Replacements in an antibody Fv against a bacterial DUF1801 domain-containing protein

The target is a bacterial DUF1801 domain-containing protein: MTVHPGDLSVEAYLAAVPEQRRPALERLRELVHQHLPDHVEDMTYKMPSYSANGQVEVAFASQKQYISVYFLLPSVMQQHHDRLQGHNYGKCCLRFSHPDRIDWPLLADLLVTTRSAEDRSCS

The starting Fv, numbered sequentially along each chain: VH: QVQLVQSGGEVKKPGASVKVSCKASGYSSNINFMSWVRQAPGQGLEWMGWIIALFELEKYAQKVQGRVSMTIDTHTSTANMELRSLRSDDTAVYYCAKLSGGGNNNLSTLTMAVWGQGTTVTVSS VL: DVVMTQSPLSLPVTLGQPASISCRSSQSLLDSKGNTVLSWFQQRPGQSPRRLIYKASNRDSGVPDRFSGSGSGTDFTLKISRVEAEDVGVYYCMQNLSDSWTFGGGTKVEIK

In silico complex, binder last:
């Protein structure tokens, strides 16, 4: 893979995140690859982004105040609505204030749901 | 068939702030991906910044960095650009634009597909 | 920053004749996926800009066939095969490969 000016690699992105978050984001990258092995990984939204058929379906980032995980197919978050209660979430994102707060079983289930989904992206 | 309608022109004194709004309407009025461009009288186009509200990403041109803020309210389909500490050389027509890459949401190929009508901001003492 | 240089600055043309506008970037605009990240915009007198071409050669919806874009790397061309009166205006190239986007200085097309 060739890095071009203006492009970042996922490896370079992860090297630049806060040290405290890096192990969790690396684990998240592995989890996404485990459940979405045919998705293309790149930096489409300036963050690790995972596409099928040219459409980004999952992305994640180290934001200023939290780790954000995006599930861009509308039905994915909706199917798990009851499990989202108690979390910081938006229409297409799930936010964790600290790596120790990450709900790994929930993220795995959301990825499984993404793999089998047929609906359109959030945006 | 999305349309972008901007707020009306304004006259400001140096040191003041201006807020230009940009409201999307029509089919596919989702405005998560926006850019602002300005044009001083008799001059070319100058990019001011882009914002992707969904991903909490934004980038501002270095010339206005620290003086500009861009927001998008996706519920009202309204984008706002605020420019603070105005100078006379901020006199320009300010355009909002919705980004599109012809079907793909690859950020490196998204550019200004739909433009607002422009808002004239005049800064004079 | 990526510098975008347009030529000519002013282009007087005869109706019905071809016109060609050049744009040069200070560095390659090829991204890691093979896209050339260059767009062309038209601004008619008194109007908002309008995108004509994206990814160097793709015409936007509703743009007449007489407009075509070409080029790769650092050298790009916008051609109008047969200039019409409505084509008067200023044409801008722009790169968005980097996070900081830059326009060319513009080329004014006039009927002579």
């Amino acid at each position: 893979m060739t890095v071009h000016p203006g492009d970042l690699s996922v490896e370079a992105y992860l090297a630049a995140v806060p040290e405290q978050r890096r192990p969790a984001l690396e684990r998240l990258r592995e989890l996404v690859h485990q459940h979405l092995p045919d998705h293309v990984e790149d930096m489409t939204y300036k963050m690790p982004s995972y596409s099928a058929n040219g459409q980004v379906e999952v992305a994640f980032a180290s934001q200023k105040q939290y780790i954000s995980v995006y599930f861009l197919l509308p039905s994915v978050m909706q199917q798990h609505h009851d499990r989202l209660q108690g979390h910081n979430y938006g229409k297409c994102c799930l936010r964790f204030s600290h790596p120790d707060r990450i709900d790994w079983p929930l993220l795995a289930d959301l990825l499984v749901t993404t793999r089998s989904a047929e609906d359109r992206s959030c945006s | 068939q999305v349309q972008l309608v901007q707020s009306g022109g304004e006259v400001k004194k140096p040191g003041a702030s201006v807020k230009v709004s940009c409201k999307a309407s029509g089919y596919s009025s989702n405005i998560n991906f926006m850019s602002w461009v300005r044009q001083a009288p008799g001059q070319g186009l100058e990019w001011m910044g882009w914002i992707i509200a969904l991903f909490e990403l934004e980038k501002y041109a270095q010339k206005v960095q620290g003086r500009v803020s861009m927001t998008i309210d996706t519920h009202t389909s309204t984008a706002n650009m605020e420019l603070r500490s105005l100078r006379s050389d901020d006199t320009a027509v300010y355009y909002c634009a919705k980004l599109s890459g012809g079907g793909n949401n690859n950020l490196s190929t998204l550019t200004m597909a739909v433009w607002g009508q422009g808002t004239t901001v005049t800064v004079s003492s | 920053d990526v510098v975008m240089t347009q030529s000519p600055l002013s282009l007087p043309v005869t109706l019905g004749q071809p016109a060609s506008i050049s744009c040069r970037s200070s560095q390659s605009l090829l991204d890691s996926k093979g896209n050339t990240v260059l767009s062309w915009f038209q601004q008619r007198p008194g109007q908002s800009p309008r995108r004509l071409i994206y990814k160097a050669s793709n015409r936007d919806s509703g743009v007449p066939d007489r407009f075509s874009g070409s080029g790769s790397g650092t050298d790009f061309t916008l051609k109008i095969s047969r200039v019409e009166a409505e084509d008067v205006g200023v044409y801008y190239c722009m790169q968005n490969l980097s996070d900081s986007w830059t326009f060319g200085g513009g080329t004014k097309v006039e009927i002579k």

All structures and effects here come from computational prediction, and none has been confirmed by experiment.

The first variant changes heavy asparagine 104 to glutamate and light lysine 33 to valine. Heavy Asn104 has no steady target contact, while light Lys33 forms a salt bridge with target Asp42 and a hydrogen bond to Thr44. The variant is predicted to bind far worse, so the starting design remains the reference. No reliable pose emerges. Valine cannot make either polar interaction, but the new charge on the heavy chain could equally be responsible.

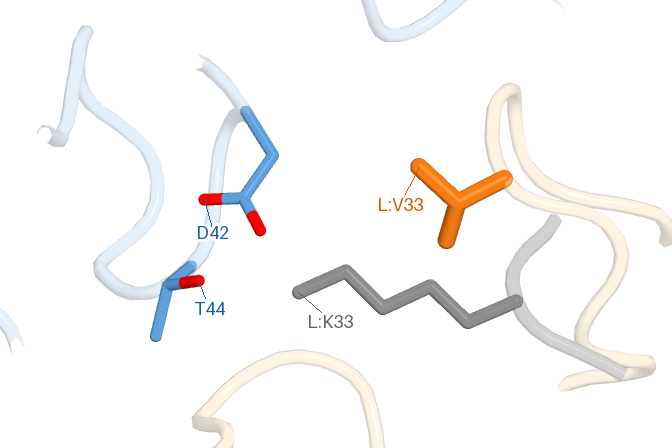
Light lysine 33 to valine near target Asp42 and Thr44, with the old side chain gray, the new one orange and target residues blue. Only one of the repeated predictions is pictured each time, with dashes for its possible hydrogen bonds; the text goes by what most predictions agree on, which may be fewer bonds.

Next is heavy asparagine 106 to tyrosine, in CDR-H3, where the asparagine rests against target Thr44. This is a better predicted binder and becomes the reference. The tyrosine keeps Thr44, reaches target Ser51, Gly54 and Val56, and hydrogen bonds to Ser51. The pose shifts: heavy Gly103 and Asn105 gain hydrogen bonds to target Gln55 and Val56, and heavy Leu57 meets Tyr45, though heavy Leu107 leaves Lys46. The broad ring probably covers surface that asparagine cannot reach, helping the loop settle.

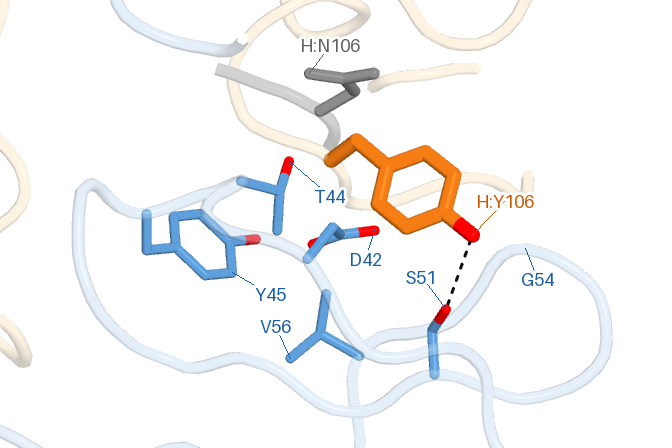
Heavy asparagine 106 to tyrosine, with target Thr44, Ser51, Gly54 and Val56.

Heavy phenylalanine 33 to glycine is paired with heavy leucine 107 to isoleucine. Both original side chains lie against target Tyr45. The pair is inferior by the score and is dropped. Heavy Ile107 touches target Thr44 and Tyr45, but Gly33 has no steady contact, and in the shifted pose heavy Leu57 and Asn105 also lose interactions. Removing an aromatic partner of Tyr45 is a plausible cause, although the two effects cannot be separated.

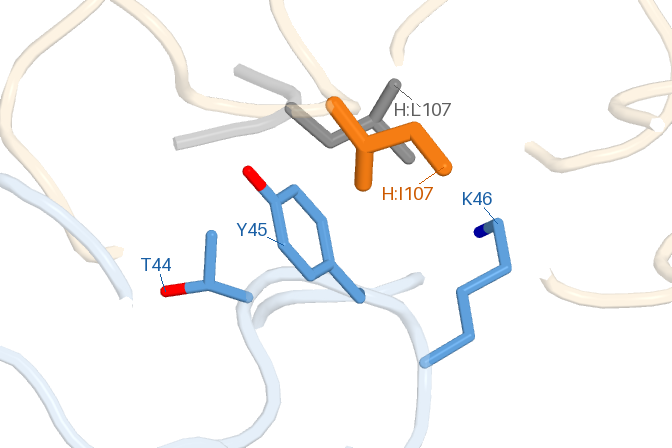
Heavy leucine 107 to isoleucine, with target Thr44, Tyr45 and Lys46.

Another variant combines heavy asparagine 105 to glycine with light lysine 33 to asparagine. Heavy Asn105 hydrogen bonds through its backbone to target Tyr45 and Gly54, and both packs against and bonds to Gln55 and Val56. Light Lys33 pairs with target Asp42. The combination is predicted to be very damaging, and the model finds no dependable pose. Glycine removes a well-connected side chain and may loosen the loop, while the loss of the light chain's charge may also contribute.

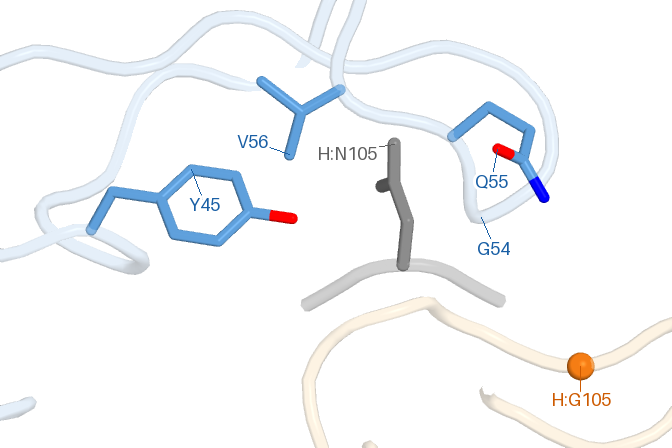
Heavy asparagine 105 to glycine, laid onto the earlier design's pose, with target Tyr45, Gly54, Gln55 and Val56.

In CDR-L3, light asparagine 96 to threonine alters a residue with no consistent target contact. The variant is superior by the score and takes over as the reference. Threonine makes no steady contact either, so the contacts do not explain the gain. An indirect effect on loop shape is possible.

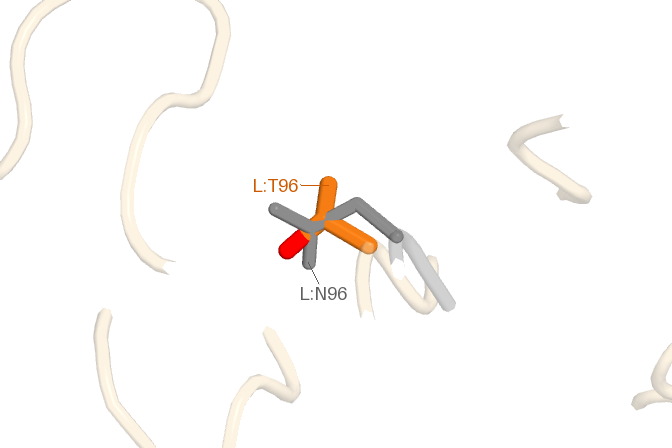
Light asparagine 96 to threonine, with no target residue close enough to draw.

Nearby, light serine 98 to threonine also concerns a residue without a steady partner on the target. It is predicted to be tolerated, with about the same result, and is not kept. The threonine gains no contact. Heavy Tyr106 loses its hydrogen bond to target Ser51, which suggests that this bond matters little.

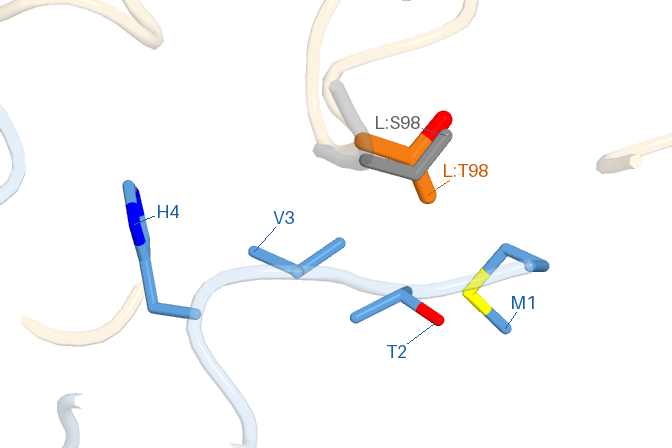
Light serine 98 to threonine, with target Met1, Thr2, Val3 and His4.

Heavy asparagine 105 to phenylalanine comes alone, at the residue linking target Tyr45, Gly54, Gln55 and Val56. The result is a far poorer predicted binder. Phenylalanine holds only Tyr45, by packing and a backbone hydrogen bond. Heavy Tyr106 also loses Val56 and its Ser51 bond, and heavy Leu107 loses its backbone bond to Thr44. This site seems to need a compact polar side chain whose hydrogen bonds position the neighbouring residues too.

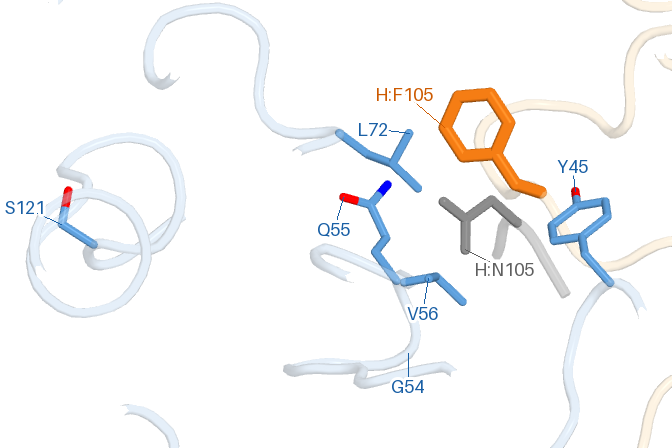
Heavy asparagine 105 to phenylalanine, with target Tyr45, Gly54, Gln55 and Val56.

Heavy tyrosine 106 to isoleucine replaces the ring spanning target Thr44, Ser51, Gly54 and Val56. This variant is predicted to bind worse, and the tyrosine stays. Isoleucine reaches only Thr44, as the original asparagine does, and heavy Ile52, Asn105 and Leu107 each lose an interaction. With a polar and a hydrophobic residue both falling short, the ring's reach and flat shape are the likely advantage.

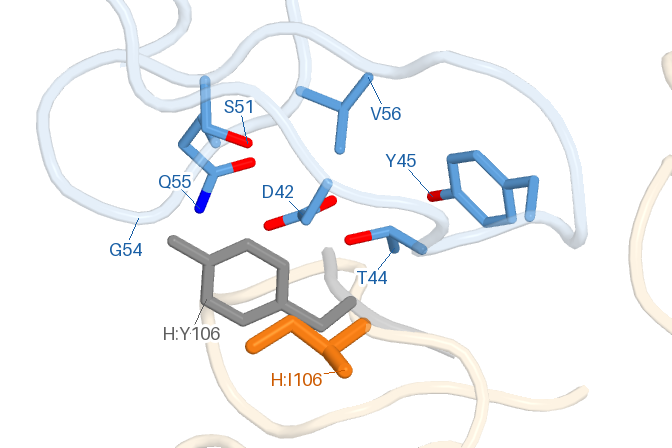
Heavy tyrosine 106 to isoleucine, with target Thr44, Ser51, Gly54 and Val56.

In CDR-H1, heavy asparagine 32 to tyrosine changes a residue that does not regularly touch the target. It is inferior by the score and is set aside. The tyrosine finds no steady partner, so the contacts leave the decline unexplained.

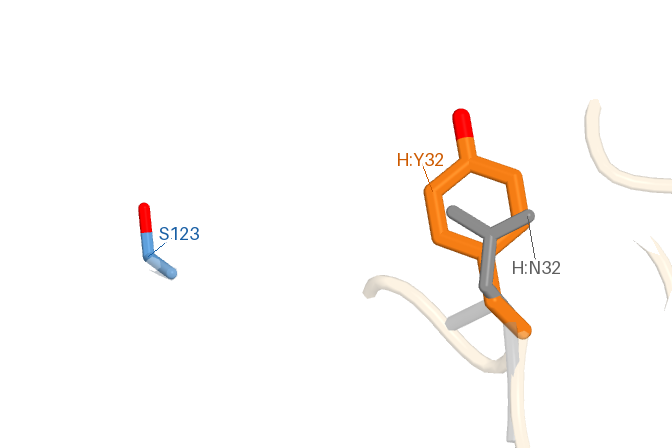
Heavy asparagine 32 to tyrosine, with target Ser123.

Heavy leucine 57 to isoleucine comes together with light lysine 33 to histidine. The leucine sits against target Tyr45 and Lys46, and the lysine forms its salt bridge with Asp42. The pair is predicted to be advantageous, and both enter the reference. Heavy Ile57 keeps the same partners, light His33 hydrogen bonds to Asp42, and heavy Asn104 gains a bond to the backbone of target Gly54. Neither replacement can be credited alone, but the salt bridge appears dispensable, at least with a hydrogen bond in its place.

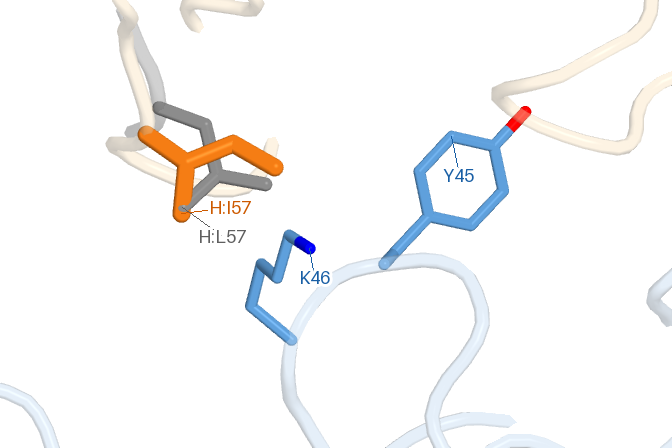
Heavy leucine 57 to isoleucine, with target Tyr45 and Lys46.

Heavy serine 100 to aspartate falls early in CDR-H3, where the serine has no stable target contact. The variant is about level by the score and is not adopted. Aspartate also lacks a partner on the target, which may be why its charge makes little difference.

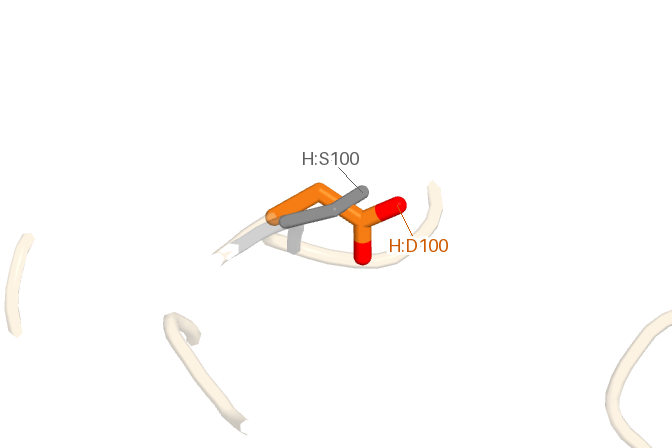
Heavy serine 100 to aspartate, with no target residue within drawing range.

Heavy serine 100 to aspartate is then combined with light serine 32 to leucine, neither serine being in steady contact with the target. Predicted binding is essentially unchanged, and the reference stands. Neither new residue engages the target, so the added hydrophobic side chain presumably has nothing there to bury itself against.

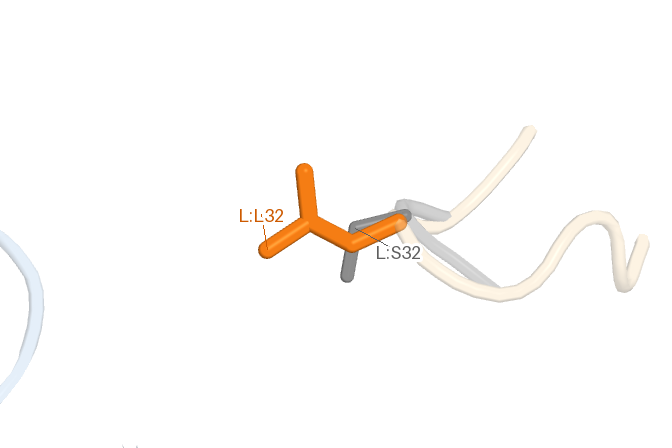
Light serine 32 to leucine, with no target residue near enough to show.

In CDR-H2, heavy phenylalanine 55 to leucine replaces a ring lying among target Tyr45, Met47, Tyr70 and Leu72, while the residue's backbone bonds to Gln63. The variant is predicted to bind much worse. Leucine retains only the two tyrosines, and heavy Leu54 loses its hold on Tyr70. New contacts, from heavy Leu54 to target Cys92 and from heavy Glu56 to Tyr70 and Arg95, do not compensate. Leucine is probably too small to fill this hydrophobic patch.

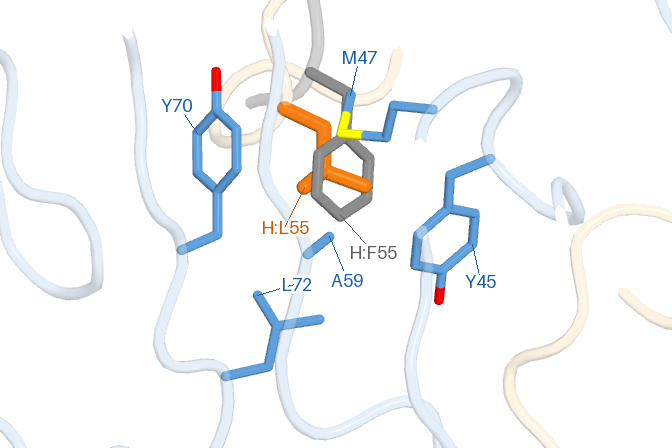
Heavy phenylalanine 55 to leucine, with target Tyr45, Met47, Tyr70 and Leu72.

Heavy leucine 110 to isoleucine involves a CDR-H3 residue that only grazes target Tyr45. It is far inferior by the score, and no credible pose is found. So marginal a contact does not account for this. Branching closer to the backbone may disturb the loop's own packing.

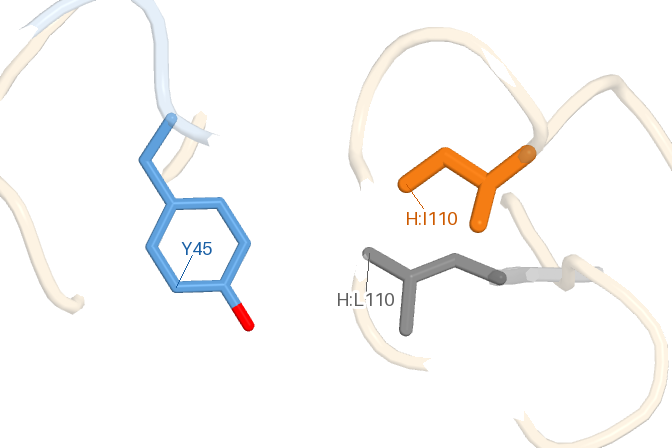
Heavy leucine 110 to isoleucine, with target Tyr45.

Heavy leucine 107 to proline changes a residue that leans on target Tyr45 and makes a backbone hydrogen bond to Thr44. It is predicted to be severely damaging and is discarded. The pose moves, leaving proline against target Thr44 and Val56. Heavy Phe33 loses Tyr45 and heavy Leu54 loses Tyr70, while heavy Trp50 picks up Lys46 and light His33 picks up Val40. Proline has no amide hydrogen to donate and restricts the backbone, either of which could break the link to Thr44.

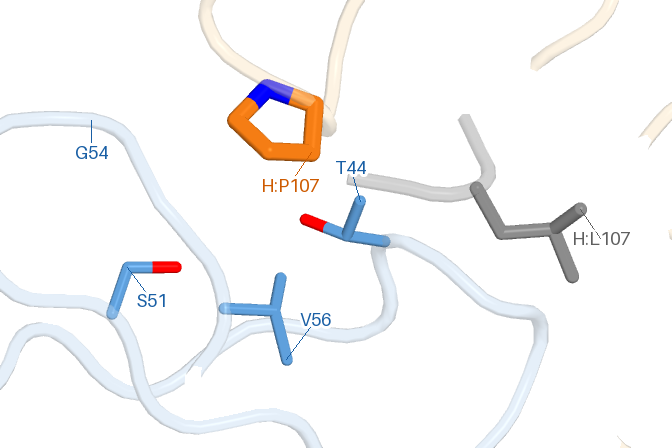
Heavy leucine 107 to proline, with the old binder laid onto the new pose beside target Thr44, Ser51, Gly54 and Val56.

The best design carries heavy Ile57 and Tyr106 with light His33 and Thr96. It is predicted to bind far better than the start, with a confidently modelled interface: VH: QVQLVQSGGEVKKPGASVKVSCKASGYSSNINFMSWVRQAPGQGLEWMGWIIALFEIEKYAQKVQGRVSMTIDTHTSTANMELRSLRSDDTAVYYCAKLSGGGNNYLSTLTMAVWGQGTTVTVSS VL: DVVMTQSPLSLPVTLGQPASISCRSSQSLLDSHGNTVLSWFQQRPGQSPRRLIYKASNRDSGVPDRFSGSGSGTDFTLKISRVEAEDVGVYYCMQTLSDSWTFGGGTKVEIK

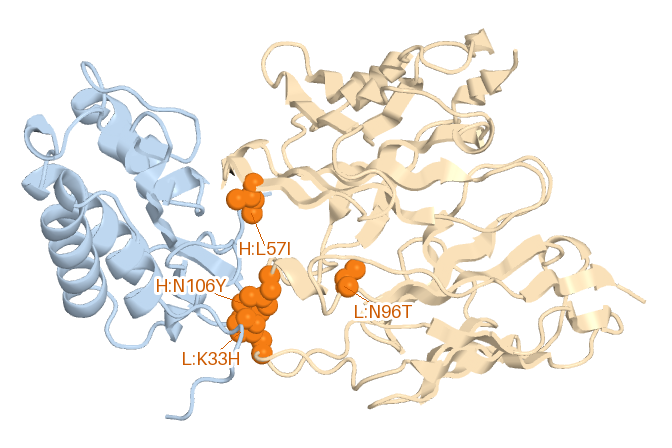
The final complex, with the target pale blue, the binder pale orange and the side chains that differ from the start as orange spheres.

For this target, the predictions favor surrounding its loop residue Tyr45 with hydrophobic side chains, here heavy Phe33, Ile52, Phe55, Ile57 and Leu107. They favor an aromatic ring at heavy 55, which also reaches target Met47, Tyr70 and Leu72, and another at heavy 106 to cover Ser51, Gly54 and Val56. Heavy 105 is best served by a small polar side chain, asparagine, bonding to the strand residues Gln55 and Val56, and heavy 107 by a backbone free to bond to Thr44. In the best model, light His33 bonds to target Asp42, light Asp99 pairs with Lys46, and heavy Glu56 bonds to Tyr66, though none of these contributions is isolated. Threonine is preferred over asparagine at light 96 despite making no steady contact.

The predictions argue against swapping the rings at heavy 55 and 106 for smaller aliphatic residues, and against phenylalanine at heavy 105, proline at heavy 107 and tyrosine at heavy 32. They also favor keeping heavy Leu110, where even a conservative replacement is very costly despite its minimal contact with the target.